Biochemist: The target is the bacterial addiction module toxin RelE: MRYSVVFTVAAAEDFRQLDGSLKEPVSKQLRKLETAPRLGEHLGNRAGLDLTGYYKLYVAKKSIRIVYRIIDHEILVEVVAIGRREDLTIYQEALKRLKHKNR

The starting nanobody, numbered sequentially, is: QVQLQESGGGLVQAGGSLRLSCTTSGFTGSGNAMSWFRQAPGEEREFVGAIYYGNDKTDYADSVKGRFTISRDNAKNTFYLQMNSLKTEDTAVYYCAKSRFSSRGGTEDLVDYWGQGTQVTVSS

Computed backbone of the complex, before any changes:
Amino acid sequence: MRYSVVFTVAAAEDFRQLDGSLKEPVSKQLRKLETAPRLGEHLGNRAGLDLTGYYKLYVAKKSIRIVYRIIDHEILVEVVAIGRREDLTIYQEALKRLKHKNR
Amino acid sequence: QVQLQESGGGLVQAGGSLRLSCTTSGFTGSGNAMSWFRQAPGEEREFVGAIYYGNDKTDYADSVKGRFTISRDNAKNTFYLQMNSLKTEDTAVYYCAKSRFSSRGGTEDLVDYWGQGTQVTVSS
């Protein structure tokens, strides 16, 4: 079974803003998720944020962090955020990007 | 090196059908996402539909759902947009686009290559 890797609109902007040398390494890591959607590290609760069902994946010597979730009933991996590893707000940002659809 | 060429545009009466083709040349890697956009005079270019990266599921703008169908023929390096039940508001220049990945609802942010466009004119 092959998953589709799709981006939220906000994550597509994150990808566009990546330095050009990072786009291919990021793309290669993401393509692995088509057949191994659980390759990343599963996130749980972190400092009061419920990230259950979200995963992280590092790229480029762990300089870039990708946050994604798996939507099994649609056979999708949805990329929610891409940012530098030093960006401590990426998990809060990922949750904010998707709260509009809640309920 | 990589080039996209649309064809199949033309004049058609409302209620009619057209099939657009997008032929790619120049070898690129696997896993390419392909999409269609359109632009009417004086308007911003808008998303029409795409084939999702990886599983070939399709996604369409609400304005064309049920009327337009995207397909591909890998042997011919060709993508198609079948347009049925055409309306005058479908009049536009139609572009095919190639990207590494798809987005929900489509965005130009991921597009790597654009075709030159083909005119579709729907008369009443």

Structural biologist: Every structure and binding outcome here is a computed prediction, not a measurement.

Biochemist: Binder K57 grazes target E74, and binder S103 rests on target F7. With K57R and S103A, does the binder become less sticky?

Structural biologist: No, it is predicted to be stickier, and this variant becomes the baseline. The arginine hydrogen-bonds to the backbone of target E74, while the alanine touches target F7 and V9. Either gain could be responsible.

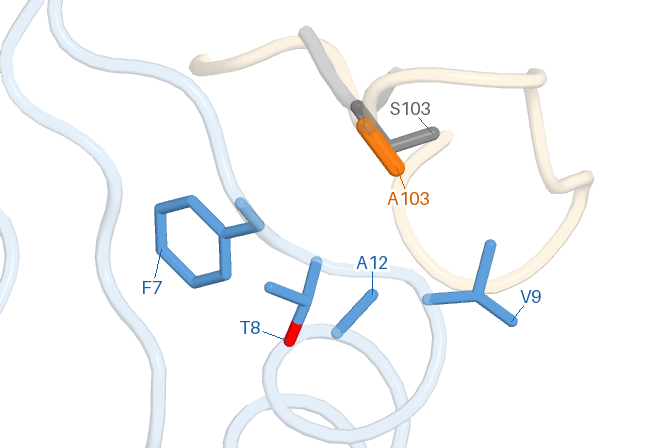
S103A beside target F7, T8, V9 and A12, with the old side chain gray, the new one orange and target residues blue. Dashes in these pictures mark polar contacts in a single prediction; the text counts only contacts that most of the models share.

Biochemist: Binder G54 skims target R2, Y3 and S4, and binder S102 pairs backbones with target F7. Could G54I with S102G weaken the interaction?

Structural biologist: Unlikely; predicted binding stays similar, so the baseline stands. The isoleucine meets target R2 and E34, and the glycine keeps the backbone bond. Lost contacts at binder Y52 and Y53 may offset the gain.

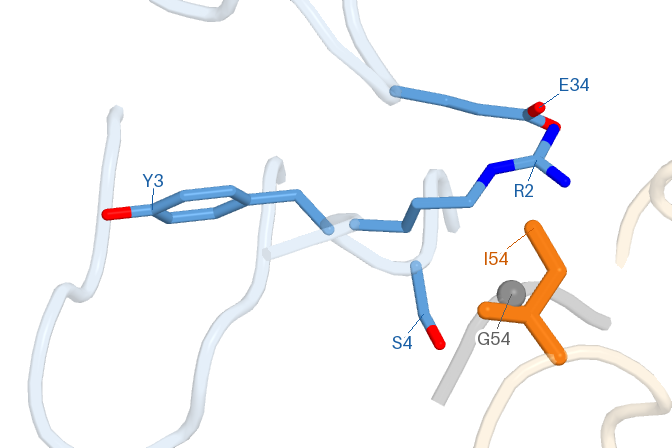
G54I beside target R2, Y3, S4 and E34.

Biochemist: Would F101Y, S102D, G106L and D109N make binding worse or better? Binder F101 nestles among target V5, F7, S27, L30 and R31. The serine bonds to target F7, the glycine brushes V9, and the aspartate salt-bridges R16.

Structural biologist: Far worse, in the prediction. No reliable binding arrangement emerges, so contacts cannot tell us which mutation is responsible.

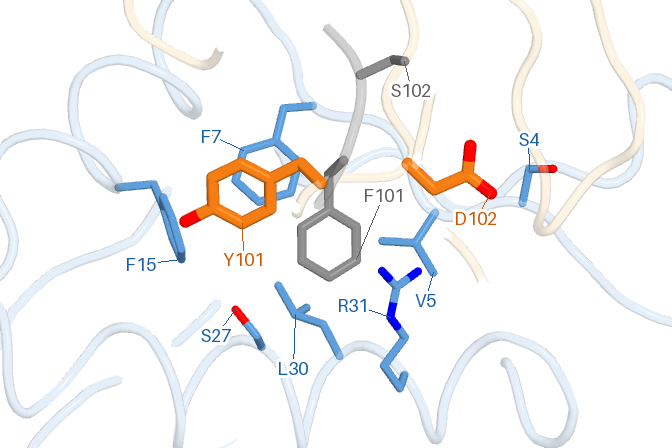
F101Y and S102D, overlaid on the baseline pose, near target V5, F7, L30 and R31.

Biochemist: Binder Y52 touches target S4, V6 and L76, while binder R104 salt-bridges target E74 and E78. Do Y52L and R104V make it less sticky?

Structural biologist: Yes, less sticky, as modelled. The binder shifts, and the leucine keeps only target V6. The valine touches target V9 but cannot bond to the glutamates, so both shorter side chains may give up useful reach.

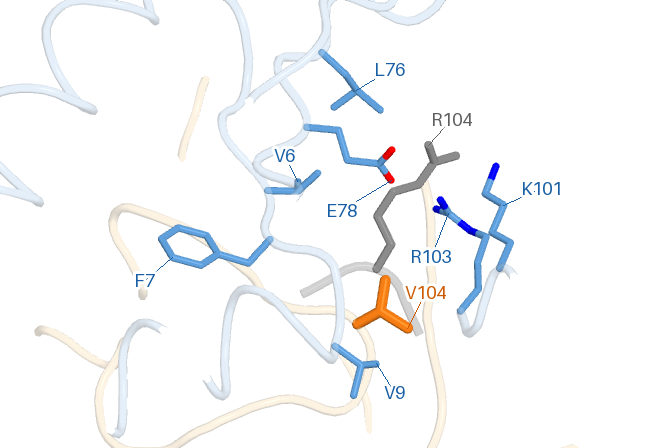
R104V beside target V6, F7, V9 and E78.

Biochemist: Could Y53K with F101Q weaken the interaction? The tyrosine contacts target S4 and E34, and the phenylalanine fills the space around target V5, F7 and L30.

Structural biologist: Yes, a large weakening is predicted. The lysine loses target E34, and the glutamine retains only F7. A polar amide probably substitutes poorly for a ring in that greasy pocket, though neither mutation is tested alone.

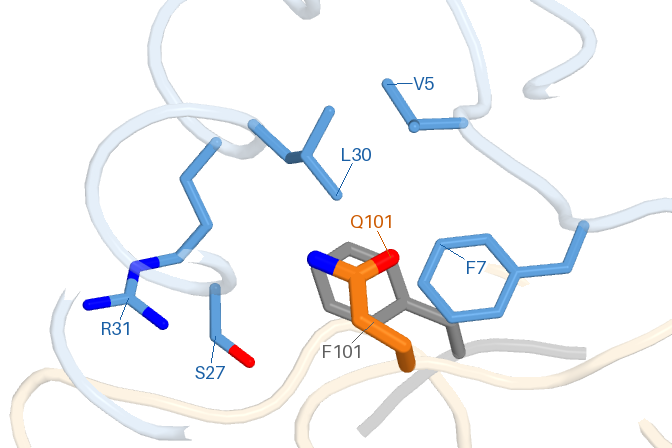
F101Q among target V5, F7, S27, L30 and R31.

Biochemist: Binder G54 lies lightly against target R2 through S4, and binder T107 against target V9 and A12. Hypothetically, would G54W and T107W be worse or better?

Structural biologist: Much worse, by prediction, with no dependable placement of the binder. Two tryptophans may be too bulky, but there are no contacts to confirm that.

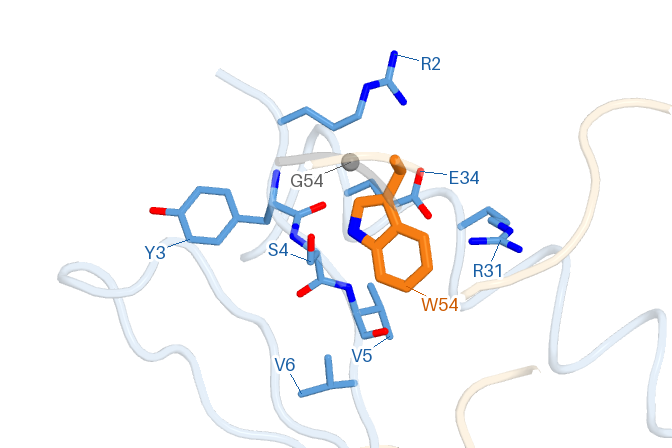
G54W, overlaid on the baseline pose, near target R2, Y3, S4 and E34.

Biochemist: Binder N55 hydrogen-bonds to target S4 and I75, and the backbone of binder R100 to target R31. With N55D and R100K, is the binder less sticky?

Structural biologist: Yes, it is expected to be. The lysine gains a salt bridge to target E24, but the aspartate loses target I75 and one of its bonds to S4. Those hydrogen bonds may matter more than the new charge pair.

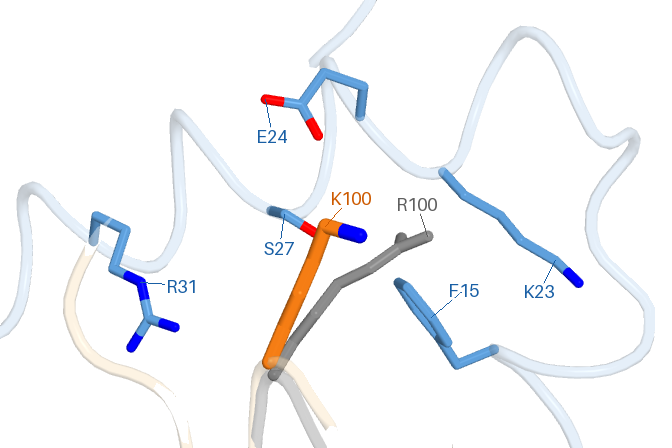
R100K beside target F15, E24, S27 and R31.

Biochemist: Could Y52L, R100F, R104S and L110H weaken binding? In order, the old residues' target partners include L76, R31, E78, and the patch of F7, A12 and F15.

Structural biologist: Yes, severely, according to the prediction. The complex is too uncertain to read, although trading away both salt bridges and nonpolar packing could plausibly hurt.

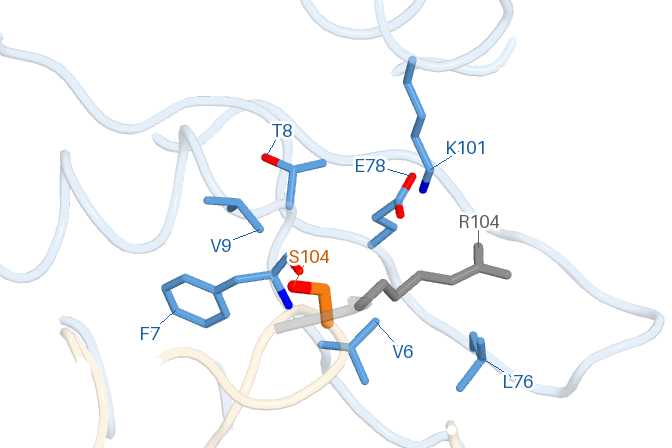
R104S, overlaid on the baseline pose, near target V6, F7 and E78.

Biochemist: Would G31S, Y53H, R57G and R104A be worse or better? The glycine bonds to target R31, the tyrosine meets S4 and E34, and the arginines between them engage E74 and E78.

Structural biologist: Worse, as computed. The histidine adds hydrogen bonds to target R31 and E34, but binder G57 loses contact and A104 keeps only its backbone bond. Releasing the target's glutamates probably outweighs the gain.

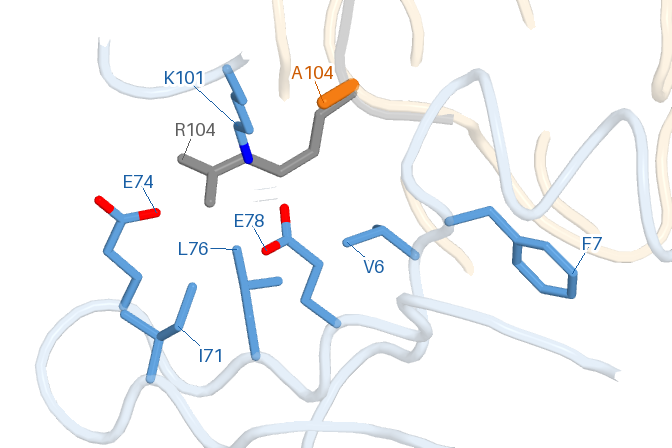
R104A beside target V6, F7, E74 and E78.

Biochemist: Binder N32, G54 and G106 only brush the target, while binder L110 leans on target F7, A12 and F15. Do N32M, G54A, G106E and L110V reduce stickiness?

Structural biologist: Yes, predicted stickiness falls sharply. Valine may be too short for that patch, but without a trustworthy structure the cause stays open.

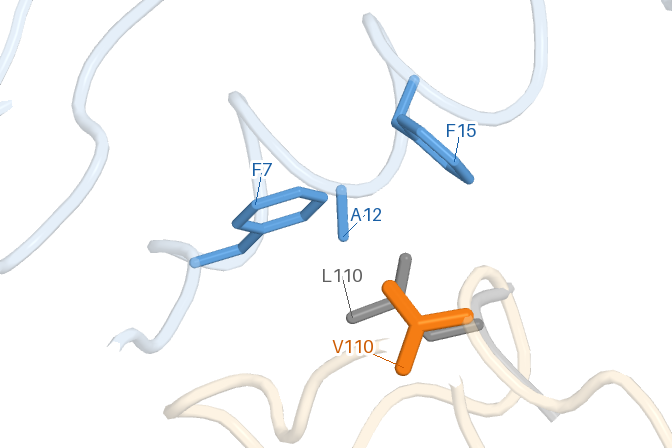
L110V beside target F7, A12 and F15.

Biochemist: Binder N32 grazes target R31, and binder A103 sits against target F7 and V9. Could N32Y with A103L weaken the interaction?

Structural biologist: Yes, it is expected to weaken greatly, and no clear binding mode appears. Either larger side chain might crowd the interface.

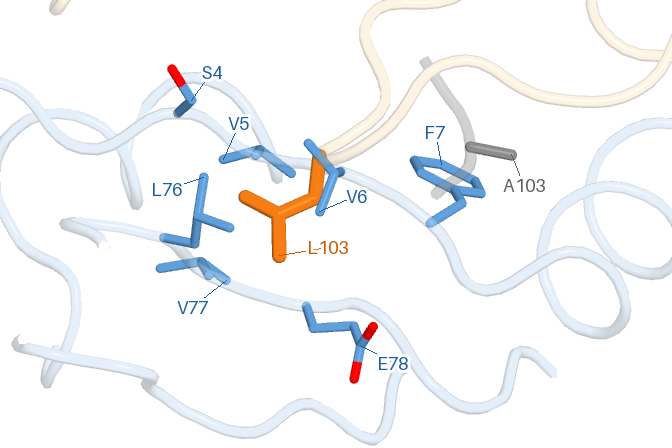
A103L, overlaid on the baseline pose, near target V6, F7, L76 and E78.

Biochemist: Binder A33 has no stable partner, while binder R104 contacts target V6, F7, E74 and E78, close to the like-charged R69. Would A33F and R104Y be worse or better?

Structural biologist: Better, by prediction, and both join the baseline. The binder shifts, with the phenylalanine covering target S4, V5 and V6. The tyrosine lies against target V6 and T8, hydrogen-bonds to E78 and keeps the backbone bond to F7. Together, the rings seem to repay the lost salt bridges by covering the target's strand.

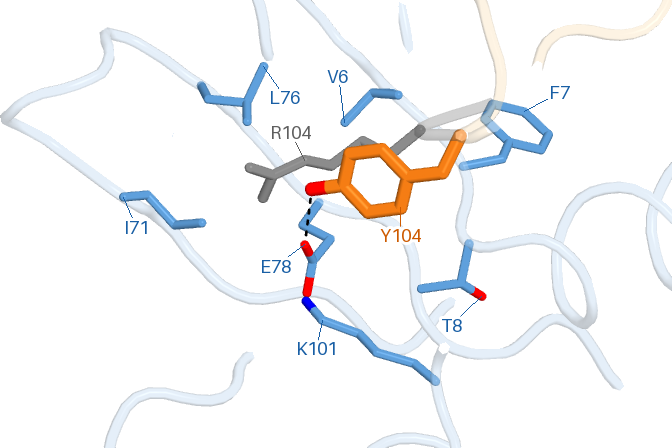
R104Y beside target V6, F7, T8 and E78.

Biochemist: With G31L, F33L, G54I and R57G, does it become less sticky? The glycines make little or no contact, the phenylalanine covers target S4 through V6, and the arginine now salt-bridges target E74.

Structural biologist: Yes, less sticky in the model. The binder moves, and neither its L33 nor its G57 holds a partner. Losing the ring and the salt bridge probably hurts, and the other new side chains add little.

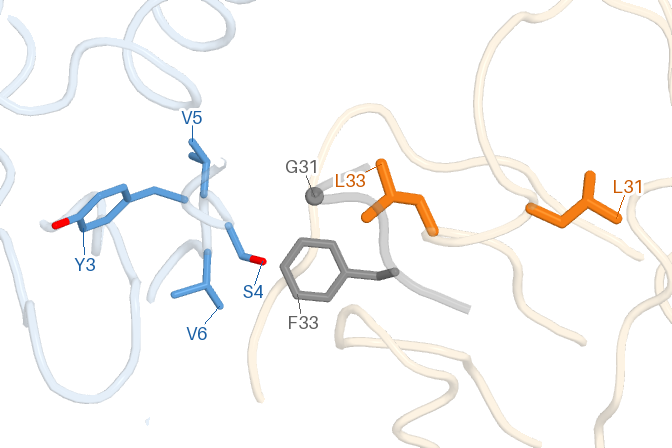
F33L and G31L beside target Y3, S4, V5 and V6.

Biochemist: Could Y52F, G54Y, F101R and S102G weaken binding? The old residues respectively touch target L76, skim S4 and I75, fill the pocket by L30, and pair backbones with V5 and F7.

Structural biologist: Yes, the predicted loss is large, and the binder's placement is unresolved. Burying arginine's charge in a largely nonpolar pocket is one suspect.

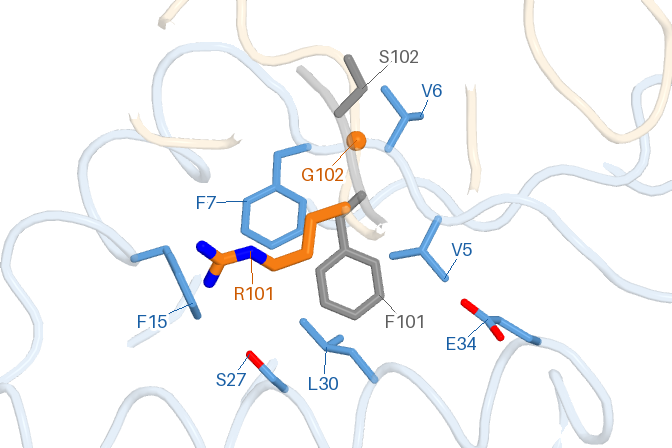
F101R and S102G, overlaid on the baseline pose, near target V5, F7, S27 and L30.

Biochemist: Binder S102 bonds to the backbone of target V5 and F7, and binder Y104 covers target V6, T8 and E78. Would S102T and Y104L be worse or better?

Structural biologist: Far worse, as modelled. The threonine loses the bond to target V5, and the leucine loses T8 and E78. Threonine's branching may disturb the pairing, while leucine has no hydroxyl to offer the glutamate.

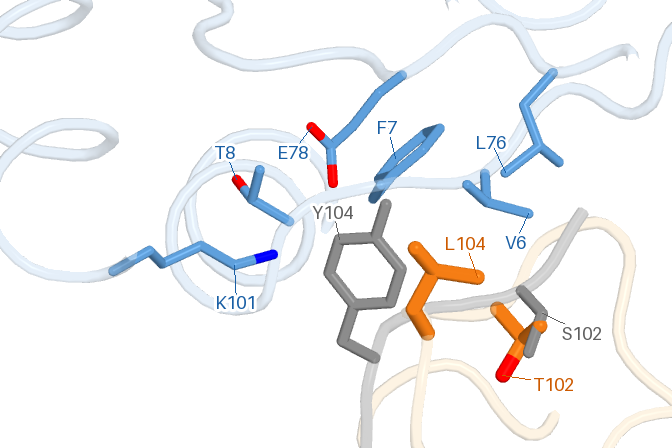
Y104L and S102T beside target V6, F7, T8 and E78.

Biochemist: Binder G31 has no lasting contact, and binder L110 touches target F15. Do G31V and L110M make it less sticky?

Structural biologist: Yes, far less, the prediction says. It offers no credible complex, so contacts do not explain the drop.

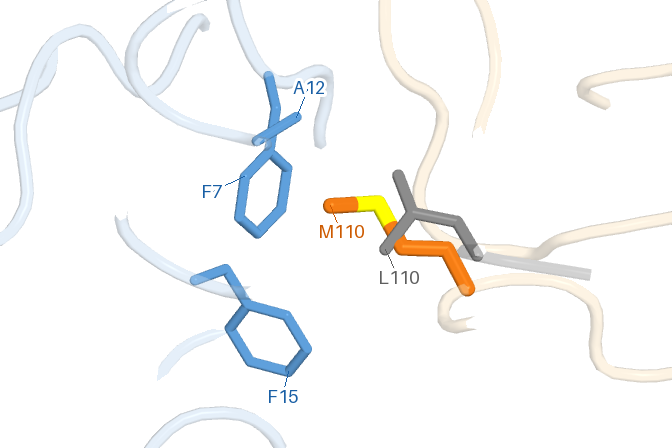
L110M beside target F7, A12 and F15.

Biochemist: Binder N55 hydrogen-bonds to the backbone of target E74, and binder Y104 to the side chain of target E78. Could N55T with Y104L weaken the interaction?

Structural biologist: Yes, computed binding is much weaker. The binder shifts, the threonine bonds to target S4 instead, and the leucine again misses T8 and E78. That repetition suggests the tyrosine matters, without isolating it.

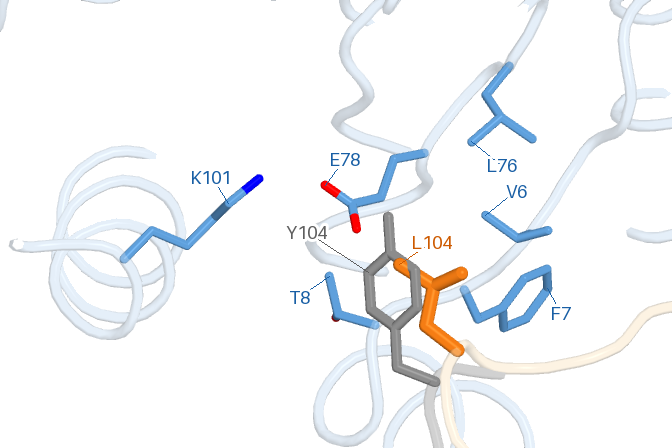
Y104L beside target V6, F7, T8 and E78.

Biochemist: Binder R100 salt-bridges target E34 near the positive R2 and R31, and binder A103 touches target F7. Would R100Y and A103S be worse or better?

Structural biologist: Worse, in the model. The tyrosine rests on target R31 without the salt bridge, and the serine still touches F7. The lost charge or serine's polarity might contribute, but the contacts don't settle it.

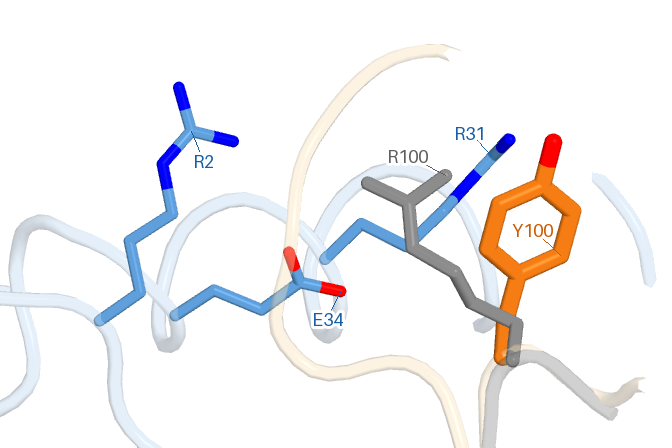
R100Y beside target R2, R31 and E34.

Biochemist: With S30G, Y52N, S102G and L110F, is the binder less sticky? In order, the old residues graze target R2, touch L76, pair with V5 and F7, and lean on F15.

Structural biologist: No, it is predicted to be stickier, and this becomes the baseline. The asparagine hydrogen-bonds to target S4, binder G102 preserves the backbone pairing, and the phenylalanine reaches both target F7 and F15. Aromatic packing and the new bond may help, even as binder R100 loses its salt bridge.

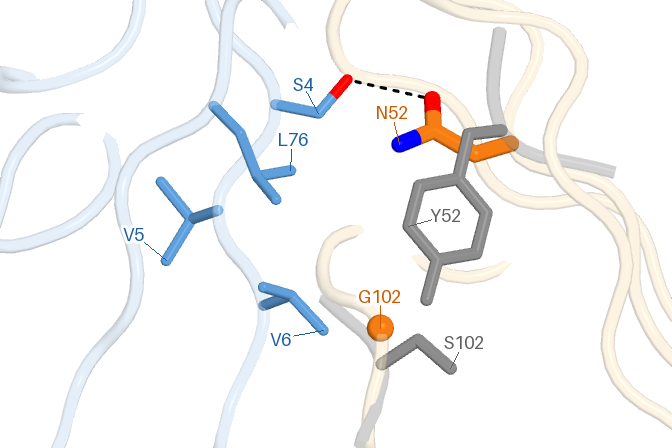
S102G and Y52N beside target S4, V5, V6 and L76.

Biochemist: Which design is best overall?

Structural biologist: That one, predicted to bind far better than the start. It carries S30G, A33F, Y52N, K57R, S102G, S103A, R104Y and L110F: QVQLQESGGGLVQAGGSLRLSCTTSGFTGGGNFMSWFRQAPGEEREFVGAINYGNDRTDYADSVKGRFTISRDNAKNTFYLQMNSLKTEDTAVYYCAKSRFGAYGGTEDFVDYWGQGTQVTVSS

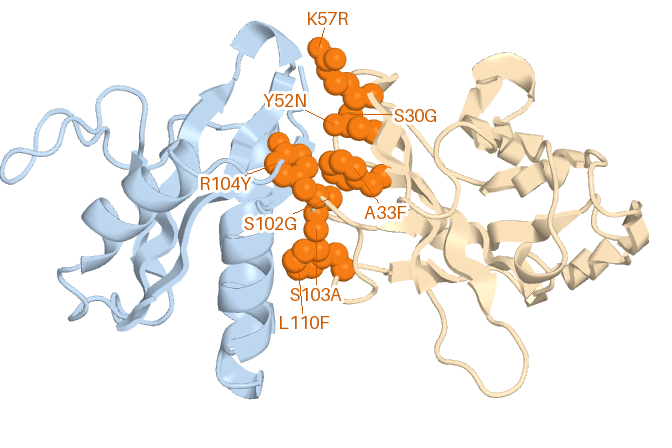
The final complex, with the target pale blue, the binder pale orange and side chains that differ from the start as orange spheres.

Biochemist: So what does this target want from a binder?

Structural biologist: The predictions favor a CDR3 that pairs its backbone with the target strand at V5 and F7, flanked by aromatic rings. Binder F101 fills the pocket between that strand and the helix bearing target L30. Binder Y104 combines packing with a hydrogen bond to target E78, and binder F110 covers target F7 and F15. From CDR1, F33 adds a ring against target S4 and V5.

In CDR2 they favor polar partners: binder N52 for target S4, and binder N55 and R57 for target E74. They also favor small residues at binder positions 102 and 103, and disfavor polar or charged replacements at 101, small or aliphatic ones at 104, and glycine at 57. Since every variant combines mutations, each of these preferences remains an inference.